Designing an antibody Fv against a Cro/CI family transcriptional regulator

Target, a Cro/CI family transcriptional regulator from Pseudomonadota: MSNVNQVIDKAVSIVGSKSALANKLNITKQAVHNWYLASKVPAERCLEIEELTNGAVTCEQLRPDLNWSILRSTSDA

Starting Fv, with heavy (H:) and light (L:) chains each numbered sequentially: VH: QVQLVESGPGRVKPSQTLSLTCTVSGDSISNTGYRWNWIRQPAGKELEWIGRISASDVTKYNPSLKSRVTISVDRSKNEFSLTLNSVTAADTAVYFCGRSDMDTSRLYWGQGTLVTVSS VL: AIQMTQSPSTLSASVGDRVTITCRASQDVGDDLAWYQQKPGKAPKLLIYDITNLESGVPTRFSGSGSGTEFTLTISSLQPDDFASYYCQQEYEGTTFGRGTKVEIK

Predicted structure:
Amino acid sequence: MSNVNQVIDKAVSIVGSKSALANKLNITKQAVHNWYLASKVPAERCLEIEELTNGAVTCEQLRPDLNWSILRSTSDA
Amino acid sequence: QVQLVESGPGRVKPSQTLSLTCTVSGDSISNTGYRWNWIRQPAGKELEWIGRISASDVTKYNPSLKSRVTISVDRSKNEFSLTLNSVTAADTAVYFCGRSDMDTSRLYWGQGTLVTVSS
Amino acid sequence: AIQMTQSPSTLSASVGDRVTITCRASQDVGDDLAWYQQKPGKAPKLLIYDITNLESGVPTRFSGSGSGTEFTLTISSLQPDDFASYYCQQEYEGTTFGRGTKVEIK
Repeated sequence: MSNVNQVIDKAVSIVGSKSALANKLNITKQAVHNWYLASKVPAERCLEIEELTNGAVTCEQLRPDLNWSILRSTSDA
Repeated sequence: QVQLVESGPGRVKPSQTLSLTCTVSGDSISNTGYRWNWIRQPAGKELEWIGRISASDVTKYNPSLKSRVTISVDRSKNEFSLTLNSVTAADTAVYFCGRSDMDTSRLYWGQGTLVTVSS
Repeated sequence: AIQMTQSPSTLSASVGDRVTITCRASQDVGDDLAWYQQKPGKAPKLLIYDITNLESGVPTRFSGSGSGTEFTLTISSLQPDDFASYYCQQEYEGTTFGRGTKVEIK
């Protein structure tokens, strides 16, 4: 069982601050605080966070309760 | 109450490496709510942030120092360290370690240690 | 890098005076702004975090205000212990300090 708040903390640390992450996602700092309170990140934000962190924080880490495999099996080659 | 204590040599010769350690007590360096910083202040001059490391080992460095700086953690000793390569007289300063919060803009300071770069 | 412009650089005041120090950021720093007091030979001490929040143990004569790019530290009635240097700090992107304001006895 992963600690989602530790994963959110890693994402915030890579981007710089809660305010900087909120700004890059075009959401409020309060919305980022609410993720900590709920220990849950909205599914649509997981992709953006994975991109912002260059894959260092993954959708699977942020939402281990969801199946992300379709994103991993896609090939553009 | 958290306490931060800097230690290391008070004098370093030019072109050598400055190494400092910050010993943390009253708090765990593995606490994900905090980041561990180094800051310096030349006598009578501006405070300059050097960089920080998180509990997840994510580092950020001041761009002006990035090429010479490494910050690392020793979790077994509850310490974090600064390495600054290729020092010159311009690196003479009081060096502080500090704890910053992820949730607030708080920075909690050690008492500082003077490092003099001279032959 | 985010620049912090602090004014005045030196301020002369008497015990009992209202003291105001300003800090301007080169871009919006949200609420990631703190104020520190530093006495000669000592480390800075946190006074105010997140623009307006008073740190535990700091006297209520200290207050902070502002938003976005412009911030103010106020000492409502200056006391002898308040003659010191004061610094603002942002941590929105990295960390940058103002150049400081020295509050001196008139």

All structures and effects on binding here come from computation, not experiment.

1. H:V58I changes a CDR-H2 valine that rests against target Ser13 and Ile14. Computed binding stays about level, so the starting design remains the current lead. The isoleucine keeps Ser13 but trades Ile14 for target Lys10, which suggests that the extra methyl group shifts the contact along the helix without improving it.

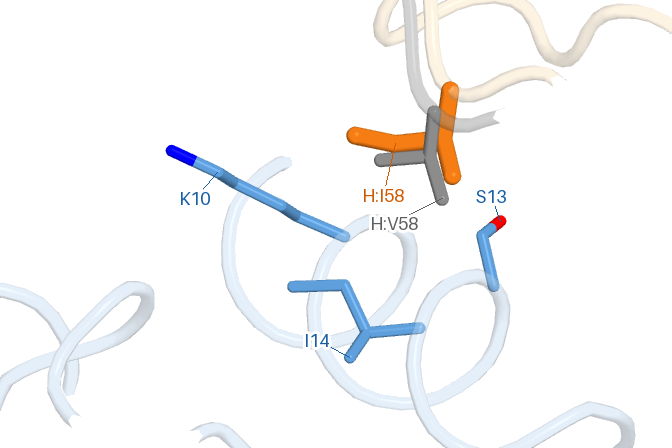
H:V58I beside target Lys10, Ser13 and Ile14, with the old side chain in gray, the new one in orange and target residues in blue. Throughout, dashed lines are the polar contacts of just the one model drawn; a bond that most other predictions lack is treated as absent in the text.

2. L:E91M replaces a CDR-L3 glutamate that only grazes target Ser17. There is no real movement in computed binding, and the change is set aside. Methionine brushes target Gly16 and Ser17, while H:Thr32 loses its contact with target Gln6. The new side chain probably lies too far out to bury useful hydrophobic surface.

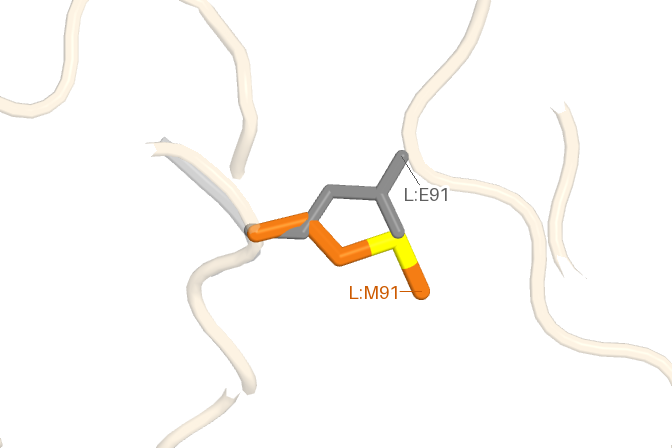
L:E91M, with no target residue near enough to draw.

3. H:G33E puts an acid in place of a CDR-H1 glycine that has no steady contact with the target. Computed binding is about the same, and the current lead stands. The glutamate finds no lasting partner either. Around it, H:Ser54 and the H:Ser56 backbone gain hydrogen bonds to target Asp9, H:Val58 takes over target Lys10 from H:Ser56, and H:Thr32 leaves target Gln6 and Asp9. These gains and losses may cancel.

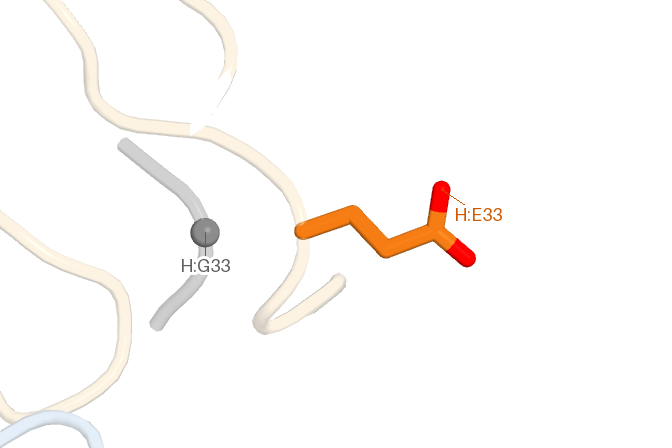
H:G33E, with no target residue within drawing range.

4. L:D31W swaps out a CDR-L1 aspartate that forms a salt bridge with target Lys29. Computed binding goes down sharply, and the variant is dropped. Its complex cannot be modelled reliably, so there are no new contacts to interpret. One possibility is that a bulky indole fits poorly at this polar spot.

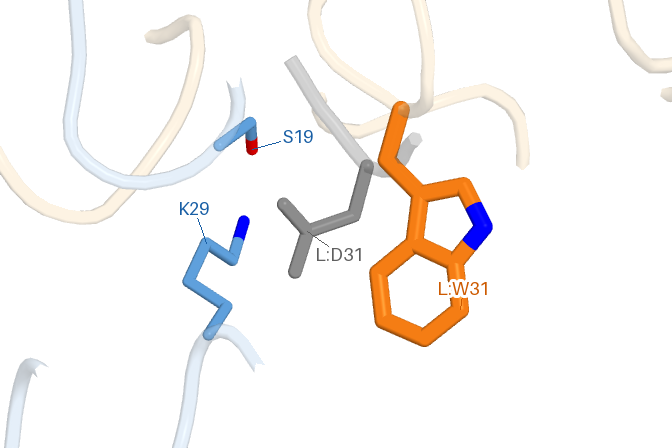
L:D31W with target Ser19 and Lys29.

5. H:R35L+L:Y92T changes both chains. H:Arg35 lightly touches target Ser13, while L:Tyr92 lies against target Ser19 and Ala20 and hydrogen-bonds through its backbone to Ser17. The pair leaves computed binding roughly where it was and is not kept. Leucine settles against Ser13, but threonine only skims target Val15, Gly16 and Ala20. The H:Gly33 backbone gains a bond to target Asp9, H:Met102 reaches Ser13, and H:Arg52 moves its bond from the backbone of Gly16 to that of Ser13. Meanwhile H:Thr32 loses target Gln6, and L:Asp32 loses its salt bridge to target Lys29. It looks like an even trade, though the individual effects cannot be separated.

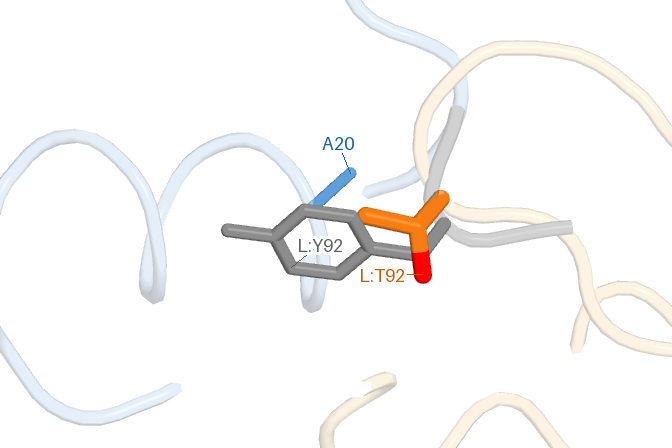
L:Y92T near target Ala20, with the old binder laid onto the new pose.

6. H:T32K alters a CDR-H1 threonine that sits against target Gln6 and Asp9. Computed binding goes down, so threonine stays. No trustworthy pose emerges for this variant. Although Asp9 offers an opposite charge, a long, flexible lysine that is costly to desolvate may suit this helix surface less well than a compact, branched residue.

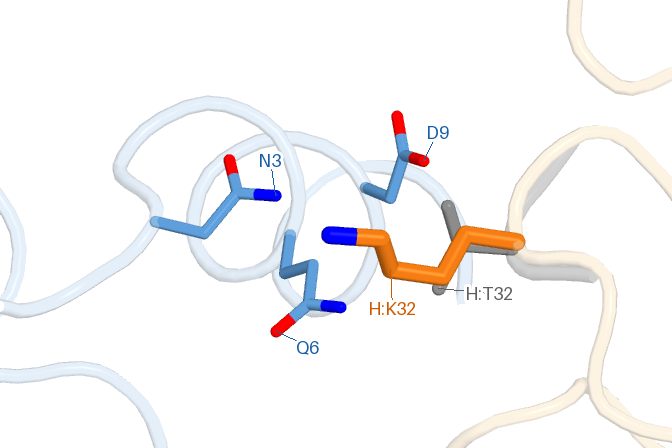
H:T32K laid onto the earlier design's pose, with target Asn3, Gln6 and Asp9.

7. L:D31A removes the carboxylate that pairs with target Lys29. Computed binding holds about steady, and the current lead is unchanged. Alanine makes no consistent contact, while the H:Asp103 backbone picks up a hydrogen bond to Lys29. The salt bridge appears dispensable, perhaps because L:Asp32 also pairs with that lysine. This points to size as the likelier problem with tryptophan.

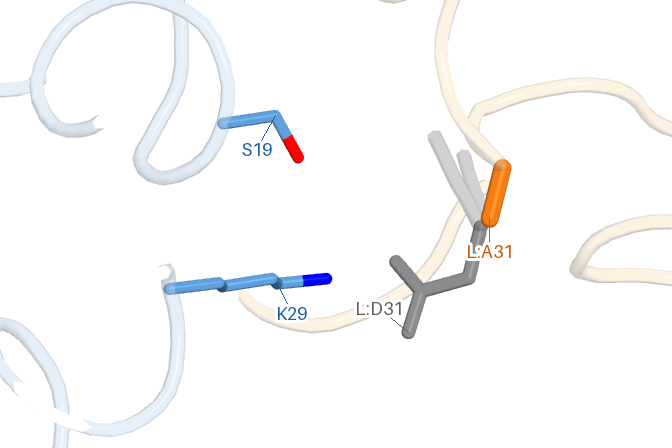
L:D31A alongside target Ser19 and Lys29.

8. L:D31S gives the same partner of target Lys29 a small hydroxyl side chain. Again computed binding hardly moves, and aspartate is retained. Serine makes only glancing contact with Lys29, supporting the idea that a small residue here does not need a charge.

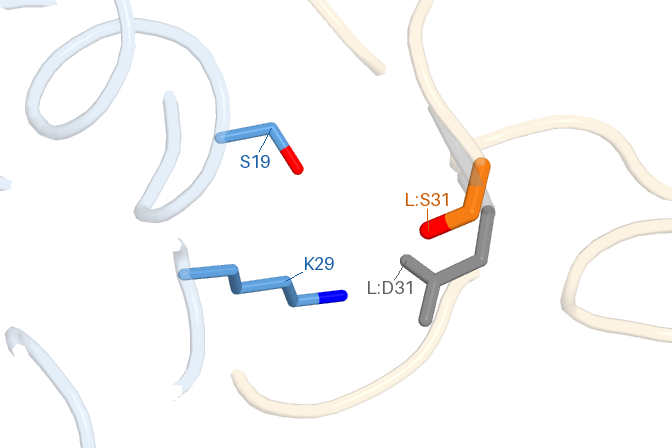
L:D31S next to target Ser19 and Lys29.

9. H:M102F replaces a CDR-H3 methionine that leans on target Asp9 and Val12. Computed binding goes up by a large margin, making this variant the current lead. Phenylalanine keeps those contacts and adds target Ile8, Lys18 and Tyr36. H:Arg35 also gains a salt bridge to Asp9, and H:Asp103 gains hydrogen bonds to target His33 and, through its backbone, Lys18. The broad, rigid ring probably fills a largely hydrophobic patch between helices better than flexible methionine, helping its polar neighbors line up.

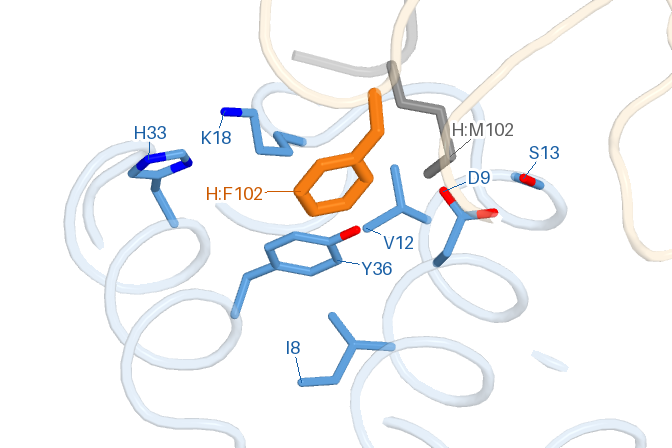
H:M102F among target Ile8, Asp9, Val12, Ser13, Lys18, His33 and Tyr36.

10. H:T32I revisits the CDR-H1 threonine, which in the current lead touches target Met1, Gln6 and Asp9. Computed binding goes up, and the change is carried forward with H:M102F. Isoleucine keeps Gln6 and Asp9 and exchanges Met1 for target Tyr36. H:Lys60 now rests on target Ile14 and the H:Phe102 backbone bonds to target Lys18, although H:Asp103 loses target His33 and L:Asp50 loses a salt bridge to target Lys29. Isoleucine is branched like threonine and, unlike lysine, uncharged, so it plausibly extends the nonpolar cluster around Tyr36.

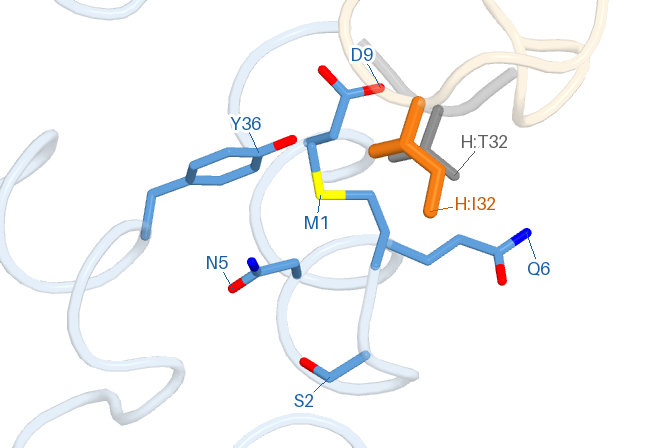
H:T32I with target Met1, Ser2, Asn5, Gln6, Asp9 and Tyr36.

11. H:G33P+L:Y92W changes a glycine that now grazes target Asp9 and Tyr36, along with the tyrosine that contacts target Ser17, Ser19 and Ala20. The pair sends computed binding down steeply and is discarded. Proline makes the same light contacts as glycine, tryptophan keeps the tyrosine's and adds target Asn23, and H:Ser56 gains a hydrogen bond to Asp9. However, the backbones of H:Phe102 and H:Asp103 both lose their bonds to target Lys18. Proline may strain its loop, or the larger ring may shift the docking; either change could be responsible.

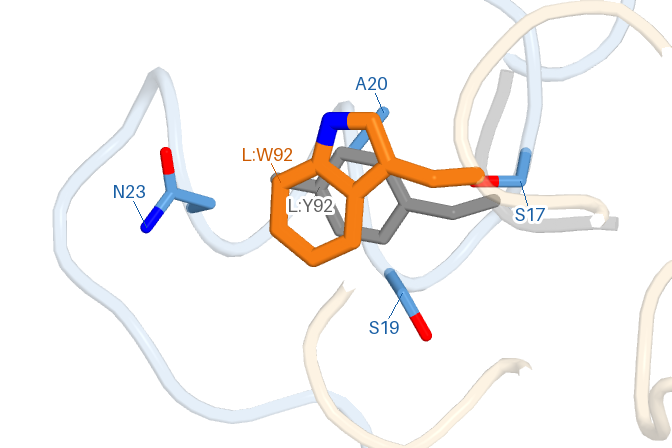
L:Y92W with target Ser17, Ser19, Ala20 and Asn23.

12. H:S56A takes the hydroxyl off a CDR-H2 serine lying against target Lys10. Computed binding is essentially unchanged, so serine stays. Alanine meets Lys10 as well, suggesting that the hydroxyl adds little.

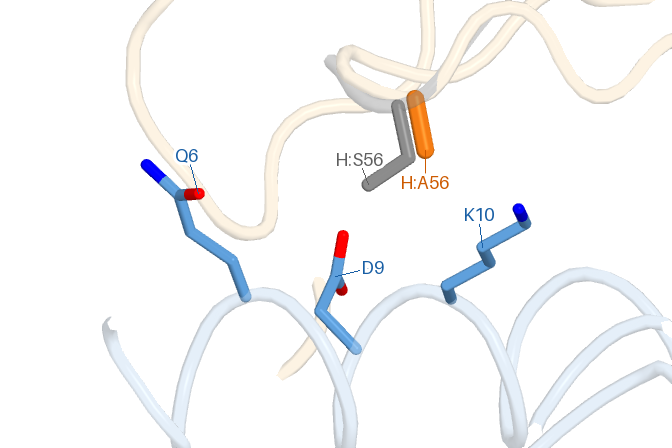
H:S56A near target Gln6, Asp9 and Lys10.

13. H:S54A+L:E91R changes residues with only faint contacts, the serine to target Ser13 and the glutamate to target Ser17. Computed binding goes up, and both changes join the current lead. The new residues remain marginal, with alanine brushing Ser13 and arginine brushing target Gly16 and Ser17. H:Arg52 moves its hydrogen bond from the Gly16 backbone to the Ser13 backbone and nestles against that serine, and H:Val58 reaches target Lys10. Hydrogen bonds from H:Arg35 to Ser13 and from the H:Phe102 backbone to target Lys18 disappear. These contacts do not clearly explain the gain, which may be indirect, and neither change can be credited alone.

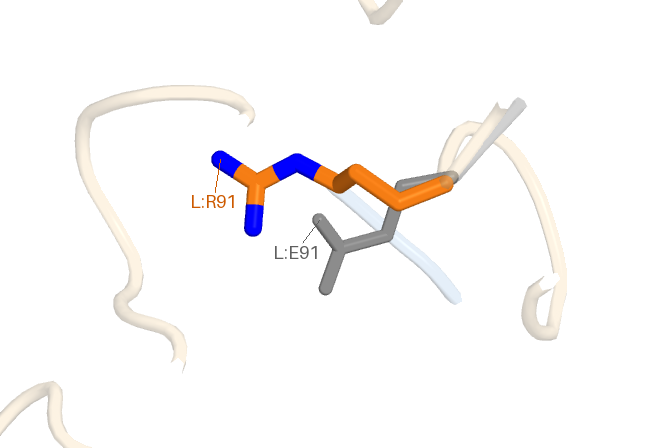
L:E91R, with no target residue close enough to show.

14. L:E93G strips the side chain from a CDR-L3 glutamate that just reaches target Val15. Computed binding goes down a long way, and the glutamate is kept. Glycine skims target Gly16. Across the interface, H:Ile32, H:Arg52 and H:Ser56 lose their packing against target Gln6, Ser13 and Lys10, respectively. New hydrogen bonds link H:Arg35 to Ser13, H:Arg52 to the Gly16 backbone and L:Asp31 to target Ser19. Glycine may loosen the loop and thereby alter how the heavy chain sits.

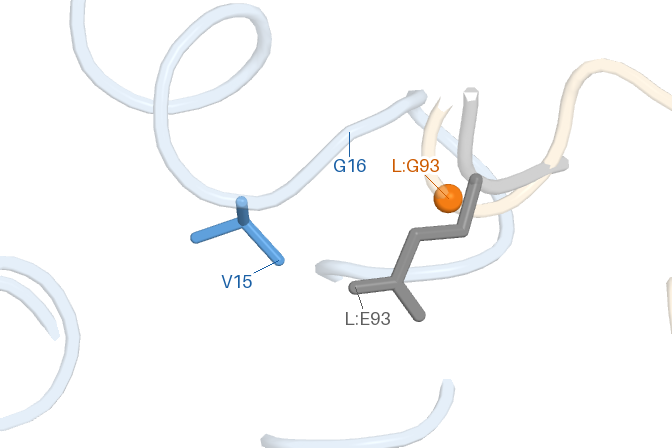
L:E93G beside target Val15 and Gly16.

15. L:D31Y puts a phenol ring in place of the aspartate paired with target Lys29. The variant takes computed binding down heavily and is not adopted. Tyrosine finds no stable contact, L:Asp32 also loses its salt bridge to Lys29, and H:Phe102 comes away from target Ile8 and Asp9. H:Arg35, H:Arg52 and H:Asp103 gain hydrogen bonds to target Ser13, Gly16 and His33, respectively, which apparently do not compensate. Given that alanine and serine are tolerated in the starting design while tryptophan is not, aromatic bulk here likely displaces the wider interface.

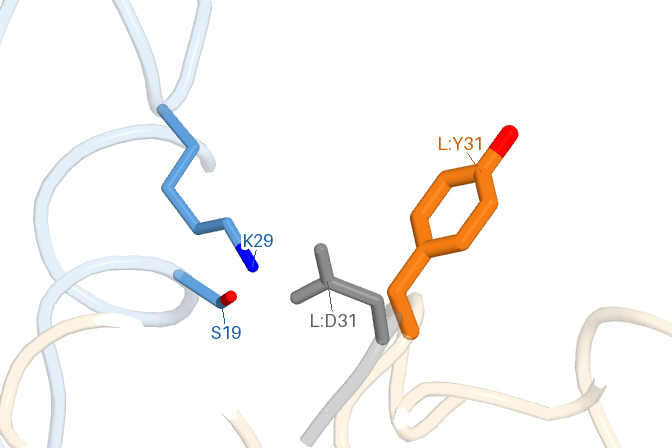
L:D31Y with target Ser19 and Lys29.

16. H:I32G+H:K60Y replaces the isoleucine touching target Gln6, Asp9 and Tyr36, and the CDR-H2 lysine that lies against target Ile14 and bonds to its backbone. Computed binding goes down greatly, leaving the current lead in place. The modelled pose is too uncertain to give contacts. Glycine presumably gives up the isoleucine's packing, and tyrosine may not reproduce the lysine's hydrogen bond, but their shares of the loss are unknown.

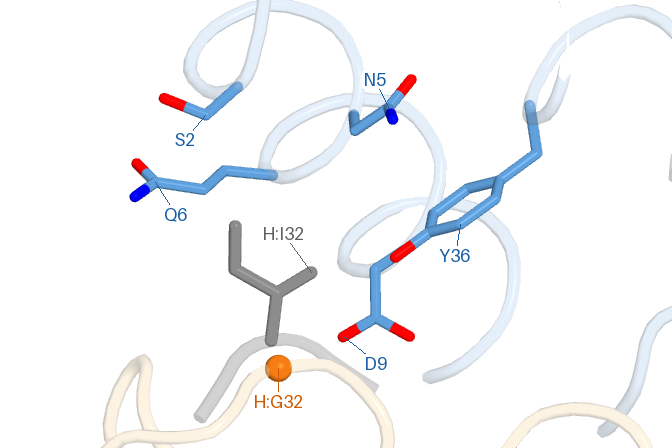
H:I32G laid onto the earlier design's pose, with target Ser2, Asn5, Gln6, Asp9 and Tyr36.

The best design overall is variant 13, which carries H:T32I+H:S54A+H:M102F+L:E91R. Its computed binding is far above that of the starting Fv, and its interface is predicted with confidence.

Final design: VH: QVQLVESGPGRVKPSQTLSLTCTVSGDSISNIGYRWNWIRQPAGKELEWIGRIAASDVTKYNPSLKSRVTISVDRSKNEFSLTLNSVTAADTAVYFCGRSDFDTSRLYWGQGTLVTVSS VL: AIQMTQSPSTLSASVGDRVTITCRASQDVGDDLAWYQQKPGKAPKLLIYDITNLESGVPTRFSGSGSGTEFTLTISSLQPDDFASYYCQQRYEGTTFGRGTKVEIK

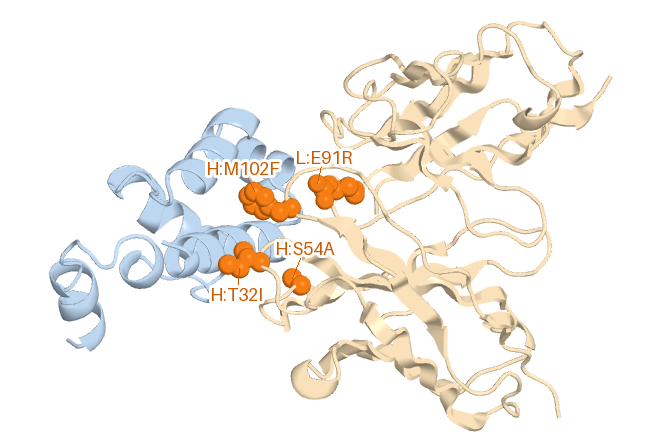
The whole final complex, with the target in pale blue, the binder in pale orange and side chains that differ from the start as orange spheres.

Against this target, the predictions most clearly favor nonpolar packing around target Ile8, Val12 and Tyr36, with an aromatic ring at H:102 and a branched hydrophobic residue at H:32 that also reaches Tyr36. Complementary charges surround that core in the final model: H:Arg35 pairs with target Asp9, H:Asp103 with target Lys18, and L:Asp31 and L:Asp32 with target Lys29. H:Arg52, H:Val58 and H:Lys60 hold the helix at target Ser13 and Ile14, while L:Tyr92 covers target Ser17, Ser19 and Ala20.

Not all of these contacts appear essential, since small neutral residues serve about as well at L:31, as does isoleucine at H:58. Alanine at H:54 and arginine at L:91 are favored as a pair. The predictions argue against large aromatics at L:31, lysine at H:32 and glycine at L:93, and against the combinations H:G33P+L:Y92W and H:I32G+H:K60Y.